An aspartate stands out at this site on a putative quinol monooxygenase from Aliamphritea: it is the only acidic residue in a mostly helical, largely hydrophobic patch. The binder is a nanobody, numbered sequentially rather than by an antibody scheme.

Target: MAITRINQFQASSGNEENMQLFLLSLVPYISGSPGCISCEVLRNDDNPSQCIVLERWESKDAHRASVANFPQKDMHAAMVLFTTSPQGWYYSPVAEQAAI

Starting nanobody: QVQLVESGGGLVQAGGSLRLSCAVSGRTFGLYIIGWFRQAPGKEREFVAGISWVLGLTYVADSAKGRFTISRDNAKNSVYLQMDSLKPEDTALYYCAARGGFRGRPPIFEEDYEYWGQGTQVTVSS

A model of the two together, with the target as the first chain:
């Protein structure tokens, strides 16, 4: 069953644009990972230092595999862009819903 | 469309130094790595060094470690390859290239790079 993953990010001071560029650079990797249905980077219009990455996956295991395969050196270096470690959760539809 | 323009090549004696420049223009959103490759006559093109556009992480081929340093100036949208202690085997056409994002493997594979410059010749005499 398809699952939604939402990861949230808070830029450290002065790194708002760098965080956005970094998150955009992840899209080819995430979208090319087995089991990825879609990937989108969204900015909070009321607070541009905040972004989410909205992902759709065929399964939780597909998402976990993508995370496990990510280059660790690059992820560690990216931590300077954030005020705290990024957080994320899985979401399921509450009920069947029509596309808008 | 990303455009890459190399400069700084030339003729230099063995043991000398050169600094190559790569000017990056166009749509740079989503770019992750700017890399330098080189191709000597009759040989395959090979990775020399790369730098992450945003993070500043550097990657240097074993043949270049300790002699070549890669750096960036994002204010000038430029990447530099400082080449010291040059040897005749460093003679090649040097290319700047750009890769759009993460690929789940090291940035040494030329097939992952979407944009390429025309190249700048480096010739190291004995």
């Amino acid at each position: 069953m398809a699952i939604t993953r939402i990861n949230q990010f808070q830029a450290s001071s002065g790194n708002e644009e760098n965080m956005q560029l970094f998150l955009l650079s992840l899209v080819p990797y995430i979208s090319g990972s087995p089991g990825c249905i879609s990937c989108e980077v969204l900015r909070n219009d009321d607070n541009p230092s905040q972004c989410i990455v909205l992902e759709r996956w065929e399964s939780k295991d597909a998402h976990r595999a993508s995370v496990a395969n990510f280059p660790q050196k690059d992820m560690h270096a990216a931590m300077v862009l954030f005020t705290t470690s990024p957080q994320g959760w899985y979401y399921s539809p509450v009920a069947e819903q029509a596309a808008i | 469309q990303v455009q890459l323009v190399e400069s700084g090549g030339g003729l230099v004696q063995a043991g000398g130094s050169l600094r190559l420049s790569c000017a990056v223009s166009g749509r740079t959103f989503g770019l992750y790595i700017i890399g330098w490759f080189r191709q000597a006559p009759g040989k395959e093109r090979e990775f020399v060094a790369g730098i992450s556009w945003v993070l500043g992480l550097t990657y240097v081929a074993d043949s270049a470690k300790g002699r070549f340093t890669i750096s960036r100036d994002n204010a000038k949208n430029s990447v530099y390859l400082q080449m010291d202690s040059l040897k005749p085997e460093d003679t090649a056409l040097y290319y700047c290239a750009a890769r759009g994002g993460f690929r789940g493997r090291p940035p040494i594979f030329e097939e992952d790079y979407e944009y390429w410059g025309q190249g700048t010749q480096v010739t190291v005499s004995s």

Every structure and every change in binding described here comes from computer prediction, not measurement.

At the start, the nanobody's Tyr32 and Tyr59 hydrogen-bond to that aspartate, the target's Asp74. CDR2 rests against the helices, and Phe102 of CDR3 lies among aromatic target residues. Each round mutates the nanobody and is compared with the parent sequence, the best design so far.

## Round 1: G100D

Gly100 in CDR3 only grazes the target's Ser25. What does an acidic side chain do here?

Result: Predicted binding is reduced, and the complex cannot be modelled reliably. A charge may be poorly suited to this largely nonpolar surroundings.

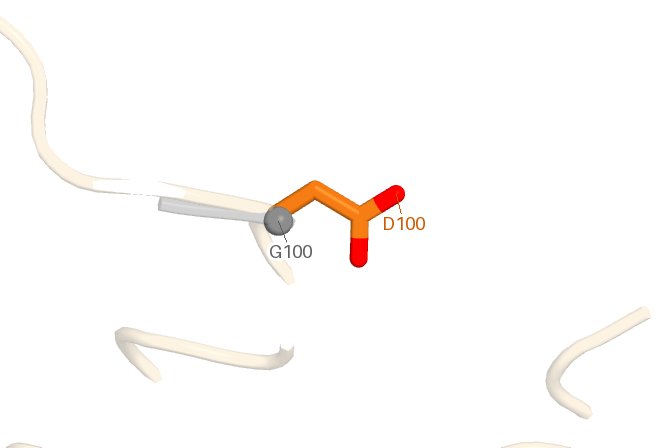
G100D, with no target residue near enough to draw; close-ups show old side chains in gray, new ones in orange and target residues in blue. Here and below, any dashes link polar atoms that lie close in one sampled model; a bond that most other predictions lack is treated as absent in the text.

## Round 2: L55I

Leu55 in CDR2 nestles against the target's Phe22, Ala77, Ala78 and Leu81. Does moving its branch point matter?

Result: Predicted binding is essentially unchanged, so Leu55 stays. Isoleucine preserves size and hydrophobicity, but the uncertain pose leaves its contacts unknown.

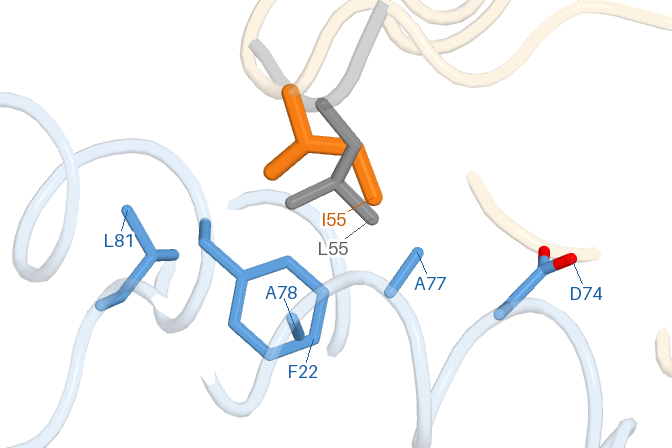
L55I beside the target's Phe22, Ala77, Ala78 and Leu81.

## Round 3: F29W+L55F

Phe29 in CDR1 touches the target's Leu21, and Leu55 occupies the patch around Phe22. How do larger aromatics fare at both?

Result: The pair reduces predicted binding and yields no dependable pose. Crowding is plausible, though either mutation could be responsible.

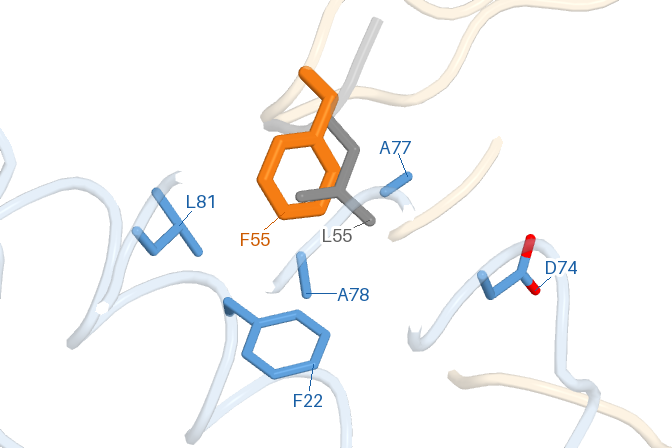
L55F with the target's Phe22, Ala77, Ala78 and Leu81.

## Round 4: L31E+P106G

Leu31 in CDR1 brushes the target's Ser25, while Pro106 in CDR3 makes no consistent contact. What follows from adding a charge and removing a proline?

Result: Predicted binding is reduced, with the nanobody's placement uncertain. Glutamate may be costly to bury, or glycine may loosen the loop.

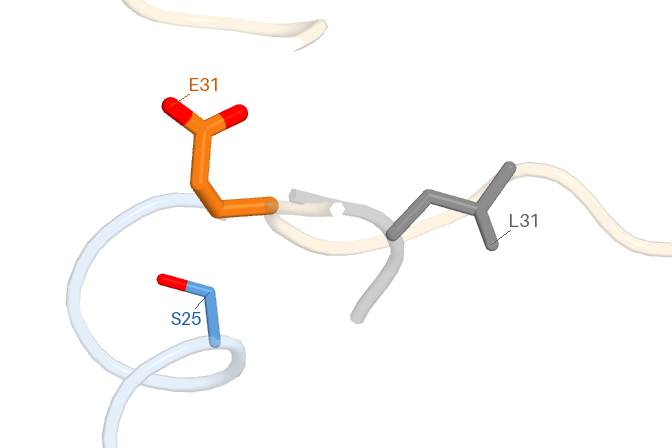
L31E near the target's Ser25.

## Round 5: F102I+G104T

Phe102 contacts the target's Phe22, Ser25, Leu26, Tyr29, Phe70, Pro71 and Asp74, and its backbone hydrogen-bonds to that of Ser25. Nearby Gly104 skims Tyr29. What happens with beta-branched residues at both?

Result: Predicted binding is reduced, and no clear pose emerges. Losing the well-surrounded ring is the likelier cause, although neither mutation is tested alone.

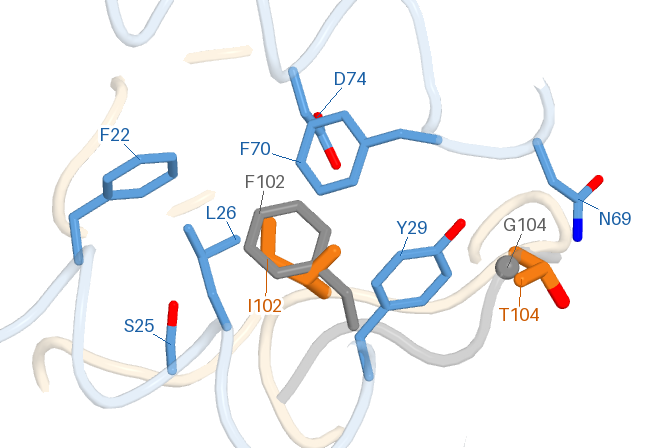
F102I+G104T among the target's Phe22, Ser25, Leu26, Tyr29 and Phe70.

## Round 6: G30I+V54I

Gly30 in CDR1 has no lasting target contact, and Val54 in CDR2 leans on the target's Asn18 and Leu21. What does extra aliphatic bulk do?

Result: Together the mutations reduce predicted binding and leave the pose unresolved. CDR1 may need glycine's flexibility, or position 54 may be short of room.

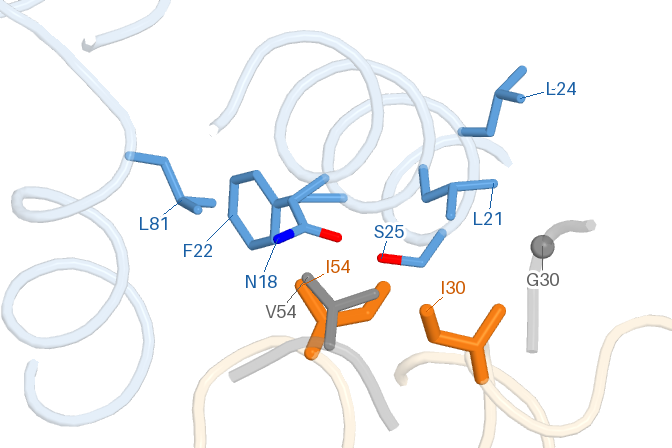
G30I+V54I alongside the target's Asn18, Leu21, Phe22 and Ser25.

## Round 7: Y59F

Tyr59 in CDR2 hydrogen-bonds to the target's Asp74. Does removing its hydroxyl make a difference?

Result: Predicted binding is reduced, and the model cannot place the nanobody with confidence. Since only the hydroxyl is gone, its bond to the carboxylate probably matters.

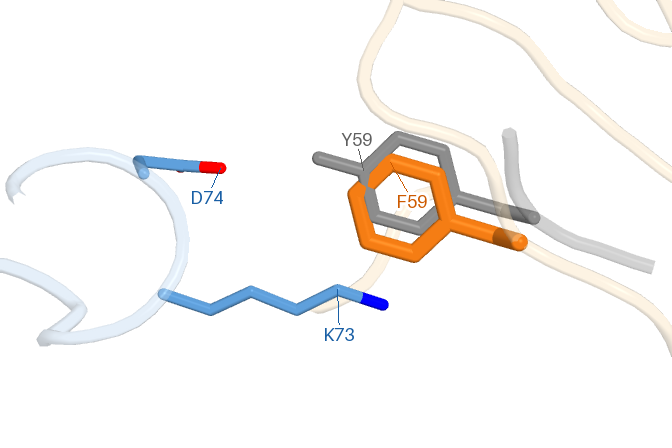
Y59F next to the target's Lys73 and Asp74.

## Round 8: G100L

Gly100 still makes only glancing contact with the target's Ser25. How does leucine fare here?

Result: Predicted binding is improved, and G100L joins the parent sequence. Leu100 reaches the target's Pro28, whose nonpolar ring plausibly suits leucine better than the aspartate tried earlier.

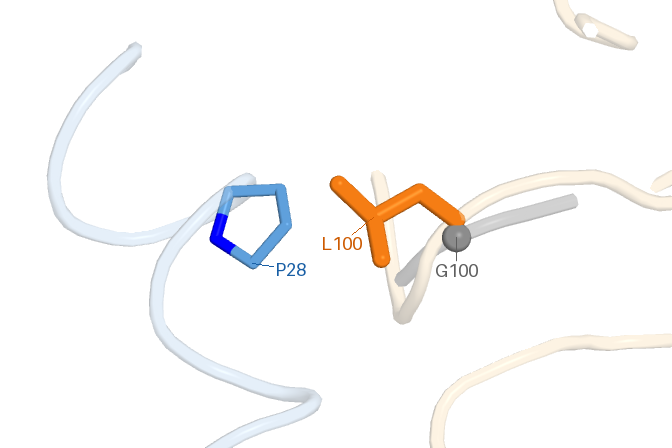
G100L with the target's Pro28.

## Round 9: S52I+L57V

In CDR2, Ser52 has no regular target contact, while Leu57 now rests on the target's Asp74 and Ala77. What if the first grows and the second shrinks?

Result: Predicted binding is greatly improved, and both mutations are carried forward. Ile52 meets Asp74, and Val57 lies against the target's Lys73. The pair may fit CDR2 more closely to this helix, but their contributions cannot be separated.

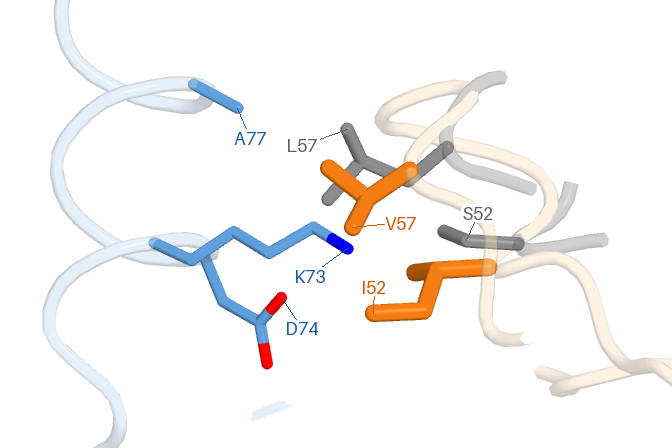
S52I+L57V by the target's Lys73, Asp74 and Ala77.

## Round 10: V54F

Val54 now touches the target's Asn18, Leu21 and Phe22. What does an aromatic ring do in its place?

Result: Predicted binding is sharply reduced. Phe54 keeps Leu21 and Phe22 but trades Asn18 for Ser25. The nanobody's Leu31 loses Ser25, while its Leu55 gains Leu81, suggesting that the ring shifts its neighbours.

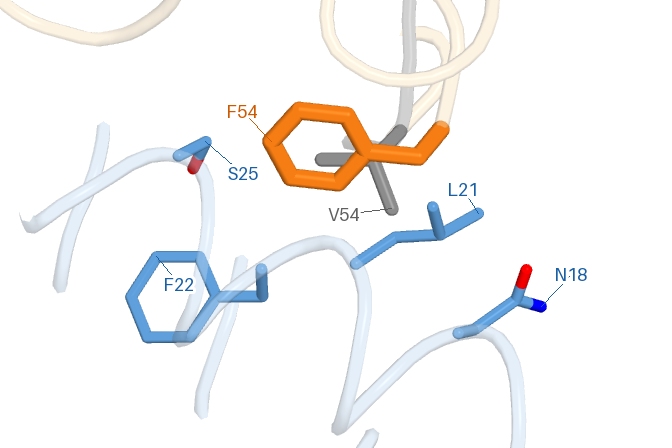
V54F against the target's Asn18, Leu21, Phe22 and Ser25.

## Round 11: I52V

Ile52 sits against the target's Asp74. What is the effect of trimming one carbon?

Result: The change improves predicted binding, so Val52 enters the parent sequence. It touches Asp74 only lightly, but the nanobody's Val57 now contacts that residue too. The smaller side chain may let the loop settle closer.

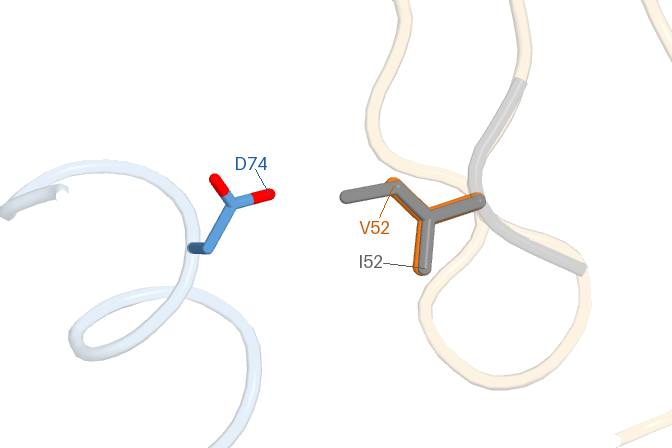
I52V beside the target's Asp74.

## Round 12: V54F

Val54 still contacts the target's Asn18, Leu21 and Phe22. Does phenylalanine behave differently with Val52 nearby?

Result: Again, predicted binding is greatly reduced. Phe54 makes the same contacts as before, and Val57 comes away from Asp74. The ring seems too bulky in either background.

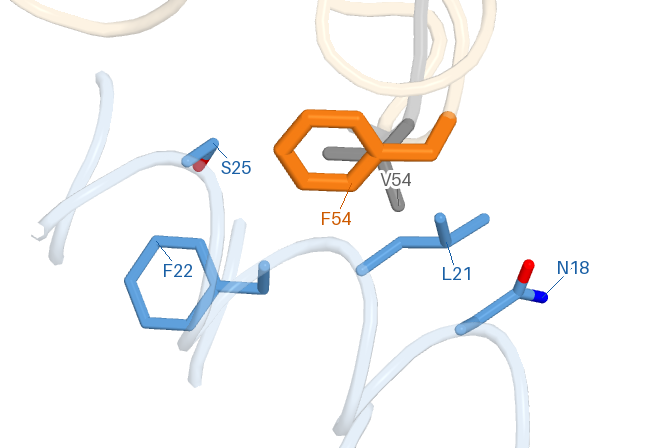
V54F in the Val52 background, with the target's Asn18, Leu21, Phe22 and Ser25.

## Round 13: V54F+V57S

Val54 lies by the target's Leu21 and Phe22, and Val57 on its Lys73 and Asp74. How does phenylalanine at 54 combine with a small polar residue at 57?

Result: Predicted binding is reduced by a wide margin. Phe54 again exchanges Asn18 for Ser25, Ser57 only skirts Asp74 and Ala77, and Leu55 loses Ala77. V54F alone causes a large drop, so serine's own effect is unclear.

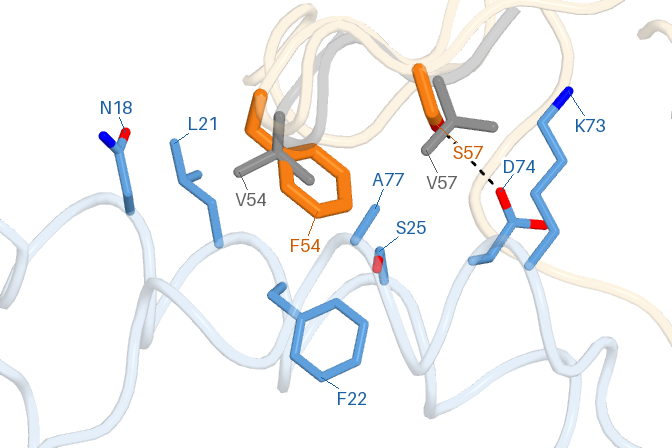
V54F+V57S with the target's Leu21, Phe22, Ser25, Lys73, Asp74 and Ala77.

## Round 14: V52L

Val52 makes light contact with the target's Asp74. How does the longer leucine compare?

Result: Predicted binding is strongly reduced. Leu52 holds no consistent contact, and Leu55 leaves Asp74 and Ala77 for Leu81. Isoleucine is the same size yet is accommodated, so branching near the backbone may be what shapes this loop.

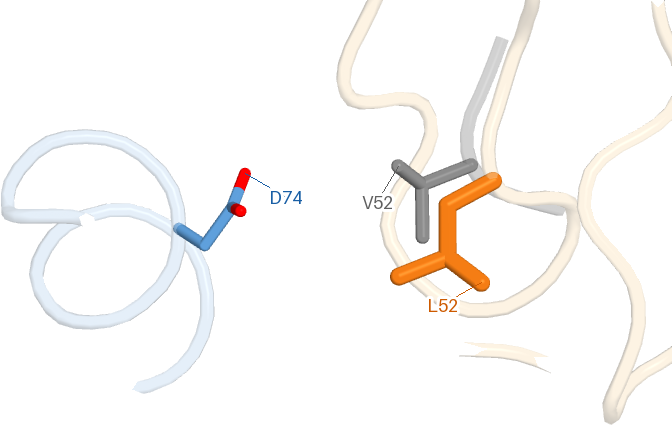
V52L near the target's Asp74.

## Round 15: G104S

Gly104 in CDR3 grazes the target's Tyr29. What does serine change?

Result: Predicted binding is about the same, and Gly104 stays. Ser104 is just as lightly engaged with Tyr29, suggesting room for a small side chain but little to gain.

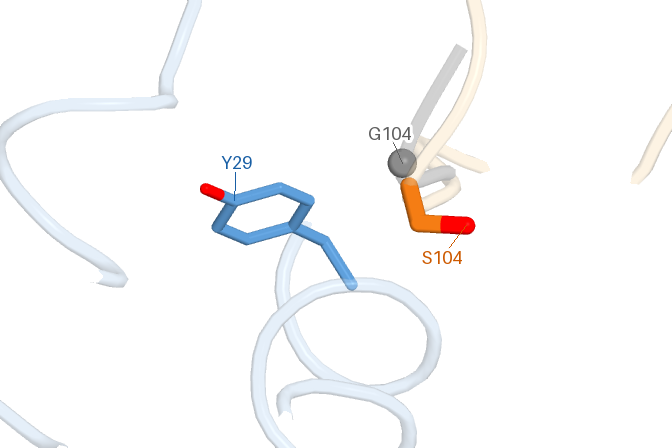
G104S beside the target's Tyr29.

## Round 16: V52F+G101D

Val52 lightly touches the target's Asp74, and Gly101 in CDR3 brushes its Ser25. What do a ring and a charge do here?

Result: The combination greatly reduces predicted binding, with no trustworthy pose. Phenylalanine may distort CDR2, or aspartate may disturb the loop beside Phe102.

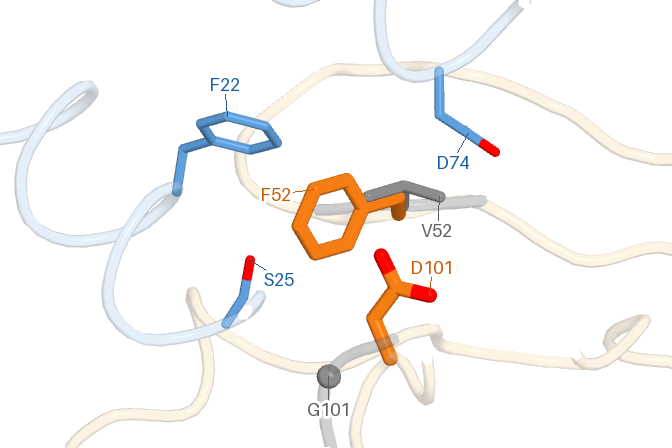
V52F+G101D laid onto the earlier design's pose, with the target's Phe22, Ser25 and Asp74.

## Round 17: G101S

Gly101 sits at the edge of the target's Ser25. How does a small, uncharged side chain fare?

Result: Predicted binding is reduced. Ser101 makes no lasting contact, and Phe102 gains side-chain contact with Tyr29 but loses its backbone hydrogen bonds to Ser25 and Tyr29. Glycine probably permits the backbone shape those bonds need.

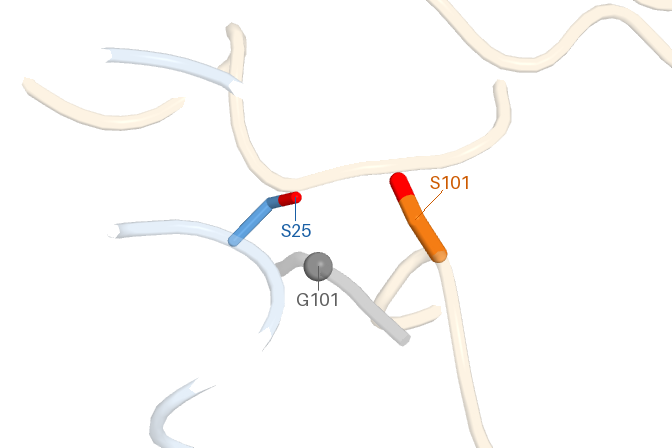
G101S next to the target's Ser25.

## What the target wants

The best design carries S52V+L57V+G100L. Its modelled interface is confident, and its predicted binding is greatly improved over the start.

Final nanobody: QVQLVESGGGLVQAGGSLRLSCAVSGRTFGLYIIGWFRQAPGKEREFVAGIVWVLGVTYVADSAKGRFTISRDNAKNSVYLQMDSLKPEDTALYYCAARLGFRGRPPIFEEDYEYWGQGTQVTVSS

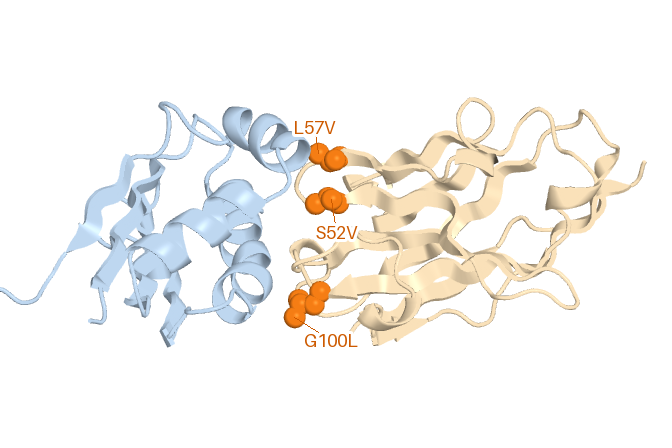
The final complex, with the target pale blue, the nanobody pale orange and side chains that differ from the start as orange spheres.

The predictions favor hydrophobic side chains of closely matched size, supported by hydrogen bonds. In CDR3, keep aromatic Phe102 among the target's Phe22, Leu26 and Phe70, with Gly101 beside it to preserve backbone bonds to Ser25 and Tyr29. Position 100 favors a nonpolar residue that reaches the target's Pro28.

In CDR2, the predictions favor compact valines at 52, 54 and 57, and an aliphatic residue at 55 against the target's Phe22, Ala77 and Ala78. The target's Asp74 wants the hydroxyl of Tyr59, while the backbone of the nanobody's Thr58 hydrogen-bonds to Lys73. In CDR1, Leu31 covers the target's Leu21, Leu24 and Ser25.

The models argue against phenylalanine at 54, leucine at 52, aspartate at 100, serine at 101 and removing the hydroxyl at 59. Aromatics at 52 or 55, acids at 31 or 101 and isoleucine at 102 also look unfavorable, though each appears only alongside another mutation.